# Side-chain substitutions in a minibinder against a DUF2867 protein

An exposed strand edge, hydrophobic helical surfaces and many arginines posed a mixed chemical problem: a binder had to satisfy backbone hydrogen bonds and cover nonpolar groups while accommodating positive charge. The site belonged to a DUF2867 domain-containing protein from Actinomycetota. All structures and binding effects were computed from modelled interfaces rather than measured.

Target sequence, possibly a single domain: MLLDEAMPRWDKREIHRIATDAPVEELFRAIEELTWSEVPVFKALMKVRGLGRDGLSGDDPLLGWFTSYGFELVDRTDEEMLIVRVERTRRGASHPGPQTVETFRADSDPGHVKIAFNFRSVDGYLTTETRVCSTDARSRRVFAAYWVGIRVGSAVIRRVWLRAIRARAQRAPMRRP

Starting 63-residue minibinder: MSKYVLKIKDDGDDFYAEFESNDEYSEEENIEELKKLIKKNGLIKVLEAILSLIFGTDSEYFD

Co-folded model of the target and the binder:
């Protein structure tokens, strides 16, 4: 699993899955093409936070928004997509460069929260696993406190996201080029 | 080390959520620290930090 290569040890992990009989090819295409109009609950939460400097069009790809905010799709297999981000937790922390699986795994610079998540299609499920590892004790302490609230919001968002991916993948034969 | 499993049975779907913590912080310690962060920074700033971390944007909220 690419996620194990990127982050074999972690502080926090969450796993969400939904049943689907859609082919992995259609699920991954759906992940890449999914638009904000297909996730209205997720879009509404973004409006509350005030994100989207140019405004969020319903036709804009959701994954493209993540990459514009520093998430990187760093590796892909026939059954897994791996997306990573390094977030600085203080002003003195080093600025992360472009990520690979190797540079992401190796990052131990103080003042970072390392976030990795995948999408996997195996055994009739679409699964997403998120792992988080902080690089120093203060960052770890603070993230663990925020994680109390993150779990609630993440559960809602992951359910909405996985359902939207499945719905789009089931429509794939009618999709226009 | 602690493991927290949340199973959500969705109407017409089997939705599963599992949450696991590998650090040494108890739930009570995490809630107490969260209360301290709210007292120090205000509720609105803490909610912004939580939303920021859910979406993975840059956060200045670790002070």
């Amino acid at each position: 699993m690419l996620l194990d290569e990127a982050m074999p040890r972690w502080d926090k992990r969450e796993i969400h899955r939904i049943a689907t009989d859609a082919p992995v090819e259609e699920l991954f295409r759906a992940i890449e093409e999914l638009t904000w109009s297909e996730v209205p609950v997720f879009k509404a939460l973004m409006k509350v936070r005030g994100l989207g400097r140019d405004g969020l069009s319903g036709d804009d790809p959701l994954l493209g928004w993540f990459t514009s905010y520093g998430f990187e799709l760093v590796d892909r297999t026939d059954e897994e997509m791996l997306i990573v981000r390094v977030e600085r937790t203080r002003r003195g922390a080093s600025h992360p460069g472009p990520q690979t699986v190797e540079t992401f795994r190796a990052d131990s610079d103080p003042g970072h929260v390392k976030i990795a998540f995948n999408f996997r299609s195996v055994d009739g499920y679409l699964t997403t696993e998120t792992r988080v590892c902080s690089t120093d004790a203060r960052s770890r302490r603070v993230f663990a406190a925020y994680w109390v609230g993150i779990r609630v919001g993440s559960a809602v968002i992951r359910r909405v996201w996985l359902r939207a991916i499945r719905a789009r993948a089931q429509r794939a034969p009618m999709r226009r080029p | 080390m602690s493991k927290y499993v949340l199973k959500i049975k969705d109407d017409g779907d089997d939705f599963y959520a599992e949450f696991e913590s590998n650090d040494e912080y108890s739930e009570e310690e995490n809630i107490e620290e969260l209360k301290k962060l709210i007292k120090k920074n205000g509720l609105i700033k803490v909610l912004e930090a939580i939303l920021s971390l859910i979406f993975g944007t840059d956060s200045e909220y670790f002070d």

Each design was made from, and compared with, the best so far, termed the baseline. Substituted residues belong to the binder, and their contact partners to the target.

## 1. Glu33→Arg/Leu37→Trp

In binder helix 1, Glu33 formed a salt bridge with target Arg138, and Leu37 touched Tyr146. Predicted binding was reduced. Trp37 added contacts with Val142 and Ala145, but Arg33 lost the bridge and lay near target Arg141, suggesting charge repulsion.

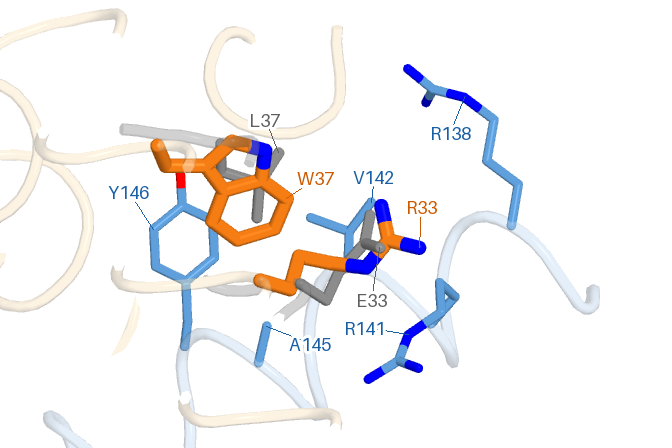
Glu33→Arg/Leu37→Trp, with old side chains gray, new ones orange, and target residues including Arg138, Arg141 and Tyr146 blue. Dashes in these pictures mark polar contacts in a single prediction; the discussion ignores those that don't recur across predictions.

## 2. Ser21→Arg/Glu29→Gln

Ser21 in strand 2 hydrogen-bonded to target Lys12, while Glu29 in helix 1 grazed Arg141. The pair was predicted to destabilize the complex. Arg21 met Lys12 without that bond, and Gln29 had no persistent partner. A more positive binder probably suited this basic surface poorly.

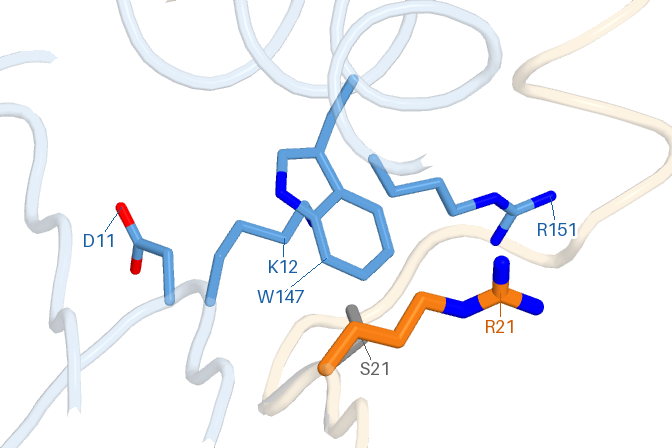
Ser21→Arg with target Asp11, Lys12, Trp147 and Arg151.

## 3. Glu20→Arg/Phe55→Asn/Phe62→Tyr

Glu20 in strand 2 paired with target Arg13 through backbone and charge. Phe55 in helix 2 covered a hydrophobic patch around Phe42, and loop residue Phe62 touched Val142 and Phe143. Predicted binding was reduced. The binder adopted a different pose, with Arg20 disengaged, Tyr62 pairing with Arg13 and the Asn55 backbone bonding to Arg163. Charge reversal may have disrupted the original strand pairing.

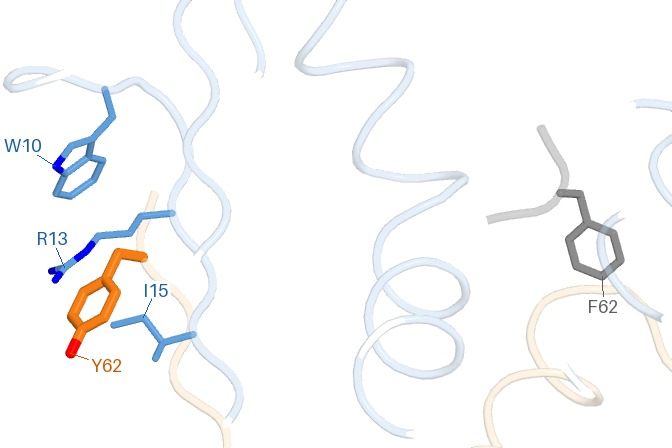
Phe62→Tyr with target Trp10, Arg13 and Ile15, the old binder superposed on the new pose.

## 4. Glu20→Arg/Ile50→Trp/Asp63→Ala

Glu20 bridged to target Arg13, Ile50 in helix 2 lay against Tyr146, Gly149 and Ile150, and terminal Asp63 brushed Arg138. Predicted binding was greatly reduced. The binder could not be placed reliably, so repulsion at position 20 and crowding at 50 remained conjectures.

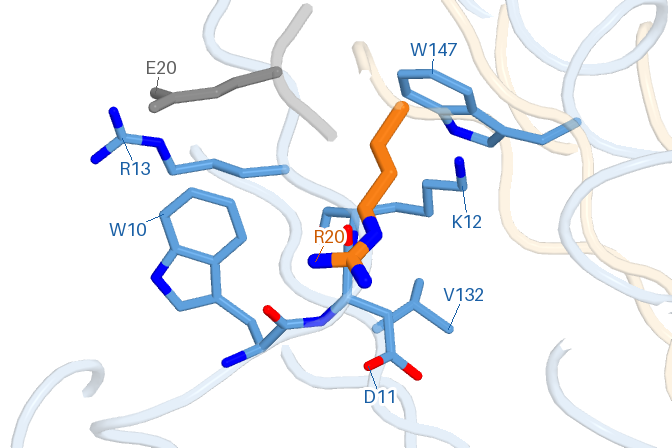
Glu20→Arg superposed on the earlier pose, with target Trp10, Lys12 and Arg13.

## 5. Asp13→Tyr/Tyr25→Ile/Ile50→Pro

Asp13 in strand 2 bridged to target Arg163 and Arg166, loop residue Tyr25 touched Arg140, Arg141 and Ala144, and Ile50 covered Gly149. These substitutions were predicted to destabilize the complex. In a shifted pose, Tyr13 met Ala19 and Arg166, Ile25 retained only Arg140, and Pro50 touched Tyr69. Lost salt bridges and helix strain from proline were plausible causes.

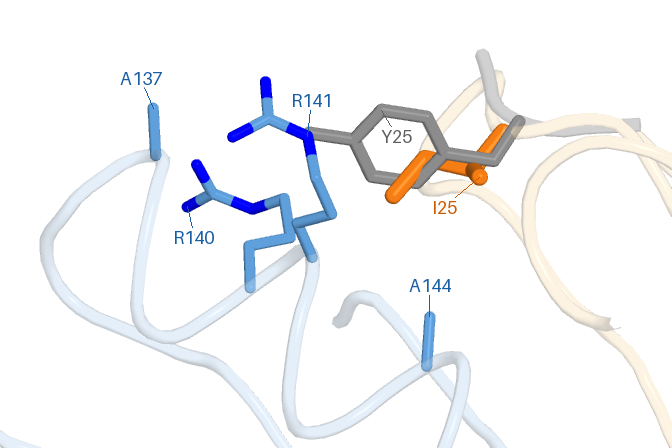
Tyr25→Ile with target Arg140, Arg141 and Ala144.

## 6. Phe15→Trp/Asp23→Arg/Ser52→Tyr

Phe15 in strand 2 rested on target His16, Arg158 and Arg159. Loop residue Asp23 bridged to Lys12, and Ser52 in helix 2 hydrogen-bonded to Arg49. A large destabilization was predicted, and no dependable pose emerged. Added bulk or repulsion from Lys12 may have contributed.

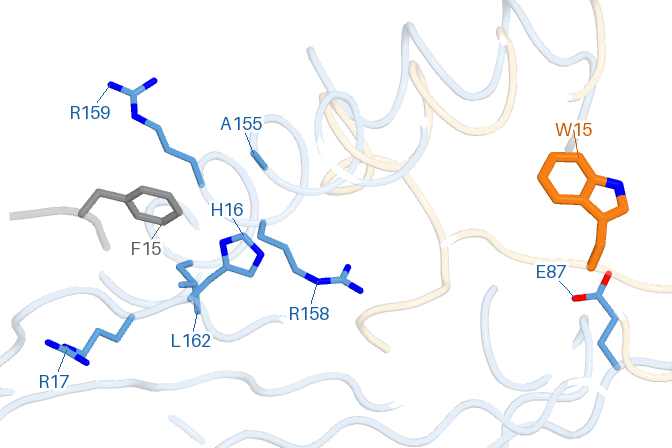
Phe15→Trp superposed on the earlier pose, with target His16, Arg158 and Arg159.

## 7. Leu37→Trp/Leu53→Val/Ser59→Phe

Helical residues Leu37 and Leu53 both touched target Tyr146, while loop residue Ser59 skimmed Glu87 and Arg88. Predicted binding was essentially unchanged. Val53 kept leucine's partners, and both new aromatics reached target Val142 and Tyr146. Polar contacts lost elsewhere may have offset the extra packing.

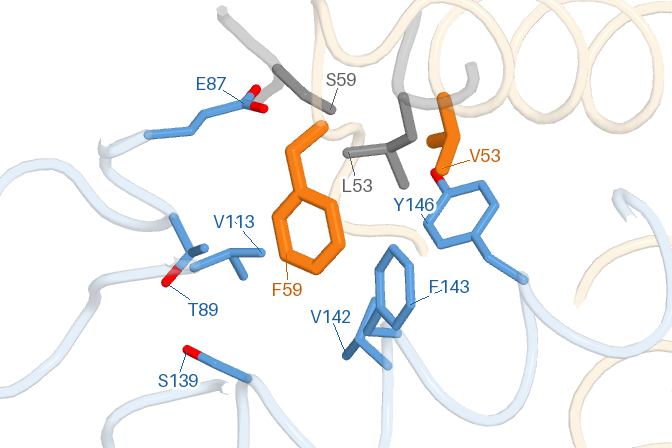
Leu53→Val/Ser59→Phe with target Glu87, Val142, Phe143 and Tyr146.

## 8. Asp14→Glu/Leu37→Phe/Phe55→Thr

Asp14 in strand 2 scarcely reached the target, Leu37 touched Tyr146, and Phe55 covered the Phe42 patch. Little change in binding was predicted. Glu14 stayed peripheral, Phe37 added Val142 and Ala145, and Thr55 hydrogen-bonded to Arg49. These gains possibly compensated for leaving the patch.

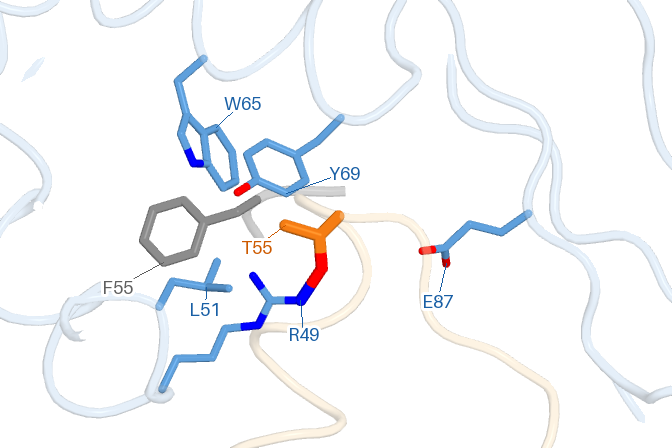
Phe55→Thr with target Arg49, Leu51 and Trp65, the old binder superposed on the new pose.

## 9. Glu18→Met/Phe19→Glu/Thr57→Trp

In strand 2, Glu18 bridged to target Arg13, and Phe19's neighbours included Trp147 and Arg151. Loop residue Thr57 made only glancing contacts. Predicted binding stayed about level. Met18 lost the bridge, Glu19 hydrogen-bonded to Trp147, and Trp57 remained marginal. Preserved backbone pairing with target Ile15 may have explained this tolerance.

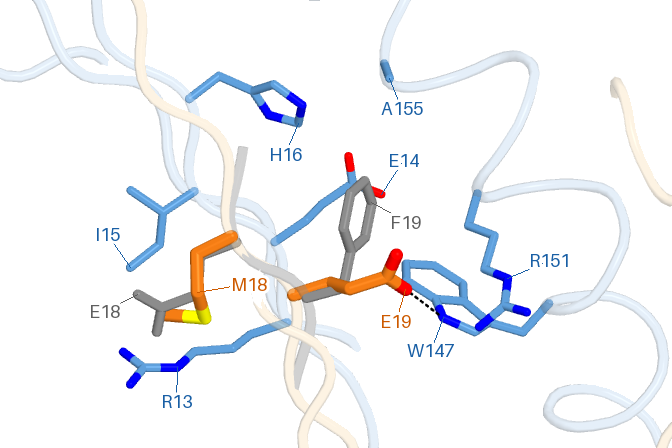
Glu18→Met/Phe19→Glu with target Arg13, Ile15, Trp147 and Arg151.

## 10. Phe15→Tyr/Asp63→Trp

Phe15 lay against target His16, Arg158 and Arg159, whereas Asp63 hardly engaged Arg138. This design was predicted to stabilize the complex and replaced the starting sequence as the baseline. Tyr15 hydrogen-bonded to His16 and the Ala155 backbone, while Trp63 took over target Thr89, Val113 and Val142 from binder Phe62. The hydroxyl plausibly helped by anchoring the ring, although neither substitution was tested alone.

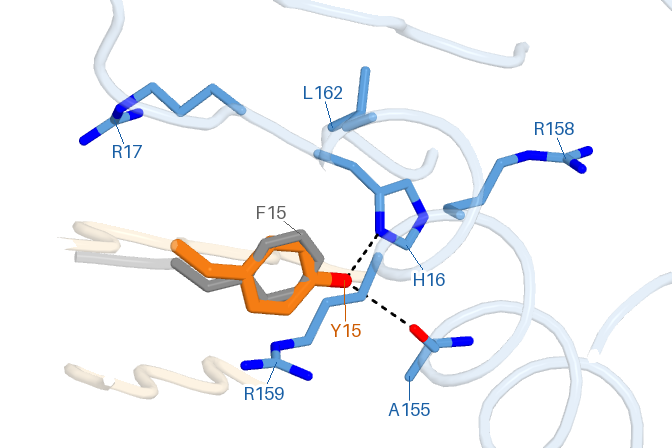
Phe15→Tyr with target His16, Ala155 and Arg159.

## 11. Asn30→Ser/Ala49→Met/Asp58→Ser

Asn30 in helix 1 hydrogen-bonded to target Arg141, Ala49 in helix 2 touched Tyr146, and loop residue Asp58 lay loosely beside Glu87. Predicted binding improved, and all three substitutions were carried forward. Ser30 made little contact, Met49 retained Tyr146, and Ser58 hydrogen-bonded to Arg85 and Glu87. Removing a carboxylate near Glu87 may have relieved repulsion.

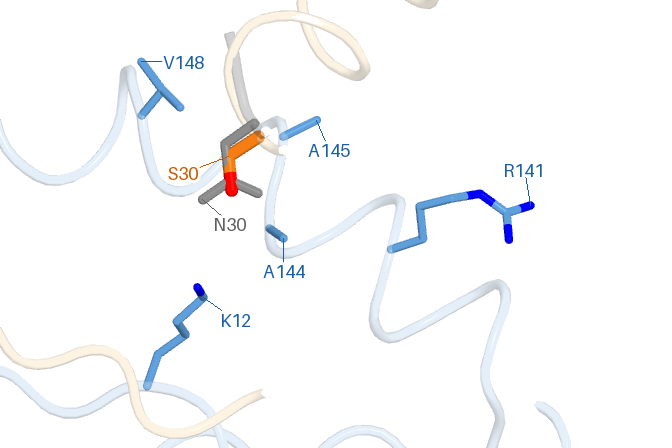
Asn30→Ser with target Arg141, Ala144, Ala145 and Val148.

## 12. Glu33→Leu/Glu48→Lys/Trp63→Asp

Glu33 now bridged to target Arg141, Glu48 in helix 2 grazed Arg49, and Trp63 covered the surface around Val113. Predicted binding was effectively unchanged. Leu33 still touched Arg141 and Ala145, the Lys48 backbone bonded to Arg49, and Asp63 largely disengaged. The tryptophan's packing thus appeared dispensable.

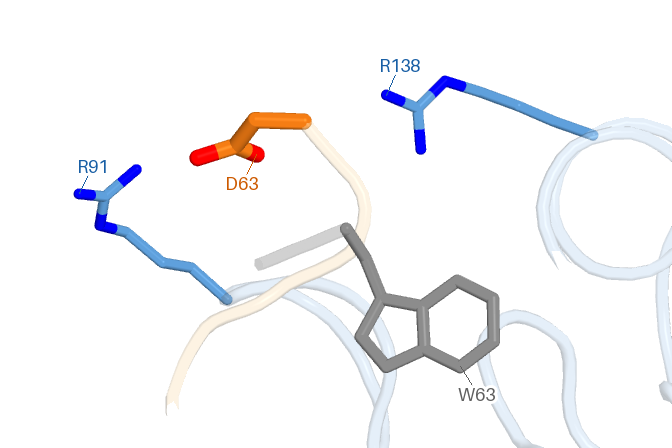
Trp63→Asp with target Arg91 and Arg138, the old binder superposed on the new pose.

## 13. Asp14→Ile/Glu48→Asp/Glu60→Arg

Asp14 and Glu48 were peripheral, while loop residue Glu60 bridged to target Arg88. The complex was predicted to be about equally stable. Ile14 stayed marginal and Arg60 lost contact, but Asp48 bridged to Arg49, perhaps trading one ion pair for another.

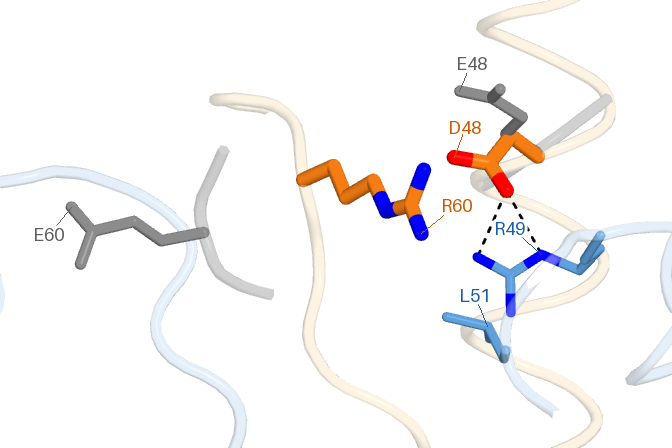
Glu48→Asp/Glu60→Arg with target Arg49 and Leu51, the old binder superposed on the new pose.

## 14. Gly56→Met/Ser59→Ala

The backbones of loop residues Gly56 and Ser59 bonded to target Arg85 and Glu87, respectively. No appreciable change in binding was predicted. Met56 reached a largely hydrophobic cluster including Phe66, Phe71 and Ile115, while Ala59 disengaged. The lost hydrogen bonds may have cancelled the benefit of burial.

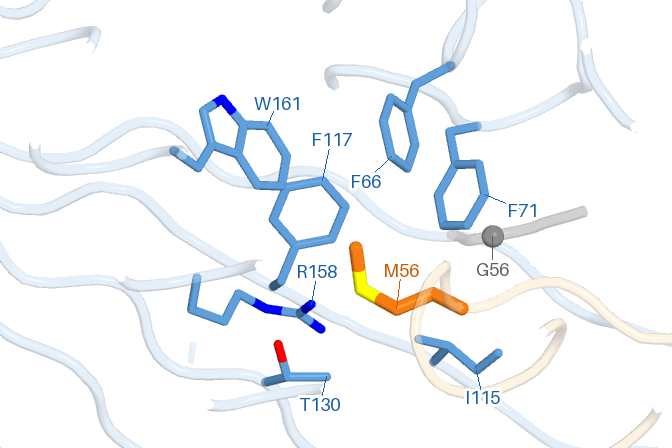
Gly56→Met with target Phe66, Phe71, Ile115 and Phe117.

## 15. Asp14→Trp/Ser58→Ile/Trp63→Asp

Asp14 skirted the target strand near Arg17, Ser58 bonded to Arg85 and Glu87, and Trp63 lay against Val113 and Phe143. Predicted binding was improved, making this design the baseline. Ile58 rested on Glu87, while Trp14 and Asp63 made little contact, leaving the gain unexplained locally. Elsewhere, binder Asp10 and Asp11 gained salt bridges to target Arg166, although binder Asp13 lost others.

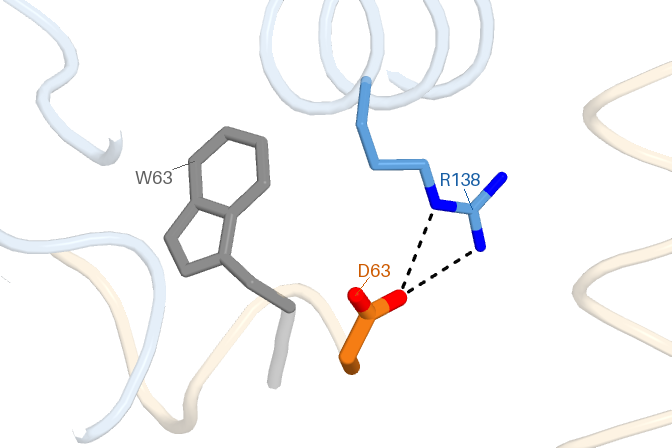
Trp63→Asp with target Arg138, the old binder superposed on the new pose.

## 16. Tyr15→Asn/Leu34→Ile/Phe55→Leu

Tyr15 hydrogen-bonded to target His16 and the Arg159 backbone, Leu34 in helix 1 touched Ala145 and Val148, and Phe55 occupied the Phe42 patch. The combination was predicted to destabilize the complex strongly. Asn15 nearly lost contact, Ile34 kept only Ala145, and Leu55 retained most of the patch. Backbone pairing with target Arg17 also disappeared, suggesting that removing the tyrosine loosened the strand.

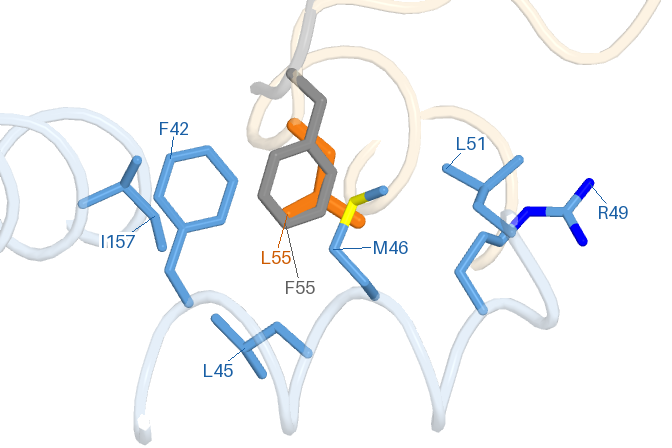
Phe55→Leu with target Phe42, Leu45, Met46 and Leu51.

## 17. Glu20→Trp/Ile54→Glu/Tyr61→Asp

Glu20 bridged to target Arg13, Ile54 in helix 2 touched Ile150 and Ile157, and loop residue Tyr61 lay along Arg88 to Arg91. Predicted binding was reduced. Trp20 kept its backbone pairing but lost the bridge, Glu54 sat between the isoleucines, and Asp61 contacted only Arg90 and Arg91. Lost ion pairing and charge burial probably contributed.

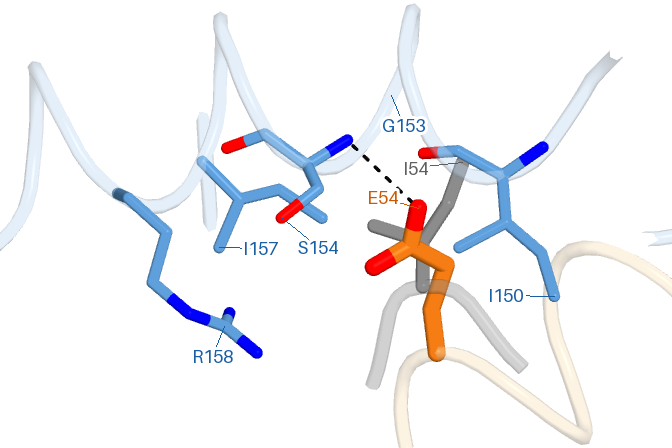
Ile54→Glu with target Ile150, Ser154 and Ile157.

## The resulting binder and the target's preferences

Design 15 was best overall, with predicted binding greatly improved over the start. It carried Asp14→Trp/Phe15→Tyr/Asn30→Ser/Ala49→Met/Asp58→Ile.

Final sequence: MSKYVLKIKDDGDWYYAEFESNDEYSEEESIEELKKLIKKNGLIKVLEMILSLIFGTISEYFD

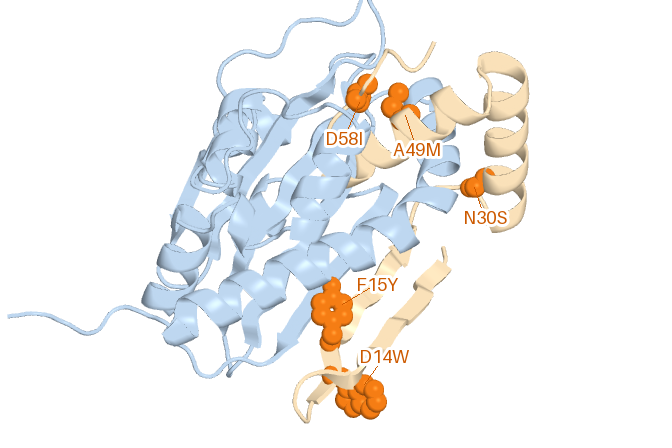
The final complex, with the target pale blue, the binder pale orange and side chains differing from the start as orange spheres.

Because substitutions were always combined, individual preferences remained inferences. The predictions favored a binder strand paired with target residues 11 to 17, with a hydrogen-bonding aromatic, tyrosine, at position 15 and glutamate at 20. Acidic side chains at binder positions 10, 11 and 23 complemented target Arg163, Arg166 and Lys12.

They also favored aliphatic residues at binder positions 50, 53 and 54 against the target surface from Phe143 to Ile157, supported by Met49 and Phe62, and an uncharged residue at 58 beside target Glu87. Binder Phe55 covered a hydrophobic patch but was replaceable in one combination, and extra packing at 37, 56, 59 or 63 brought no consistent predicted gain.

The predictions disfavored designs with arginine at binder positions 20, 21, 23 or 33, tryptophan or asparagine at 15, tryptophan or proline at 50, or a carboxylate at 54.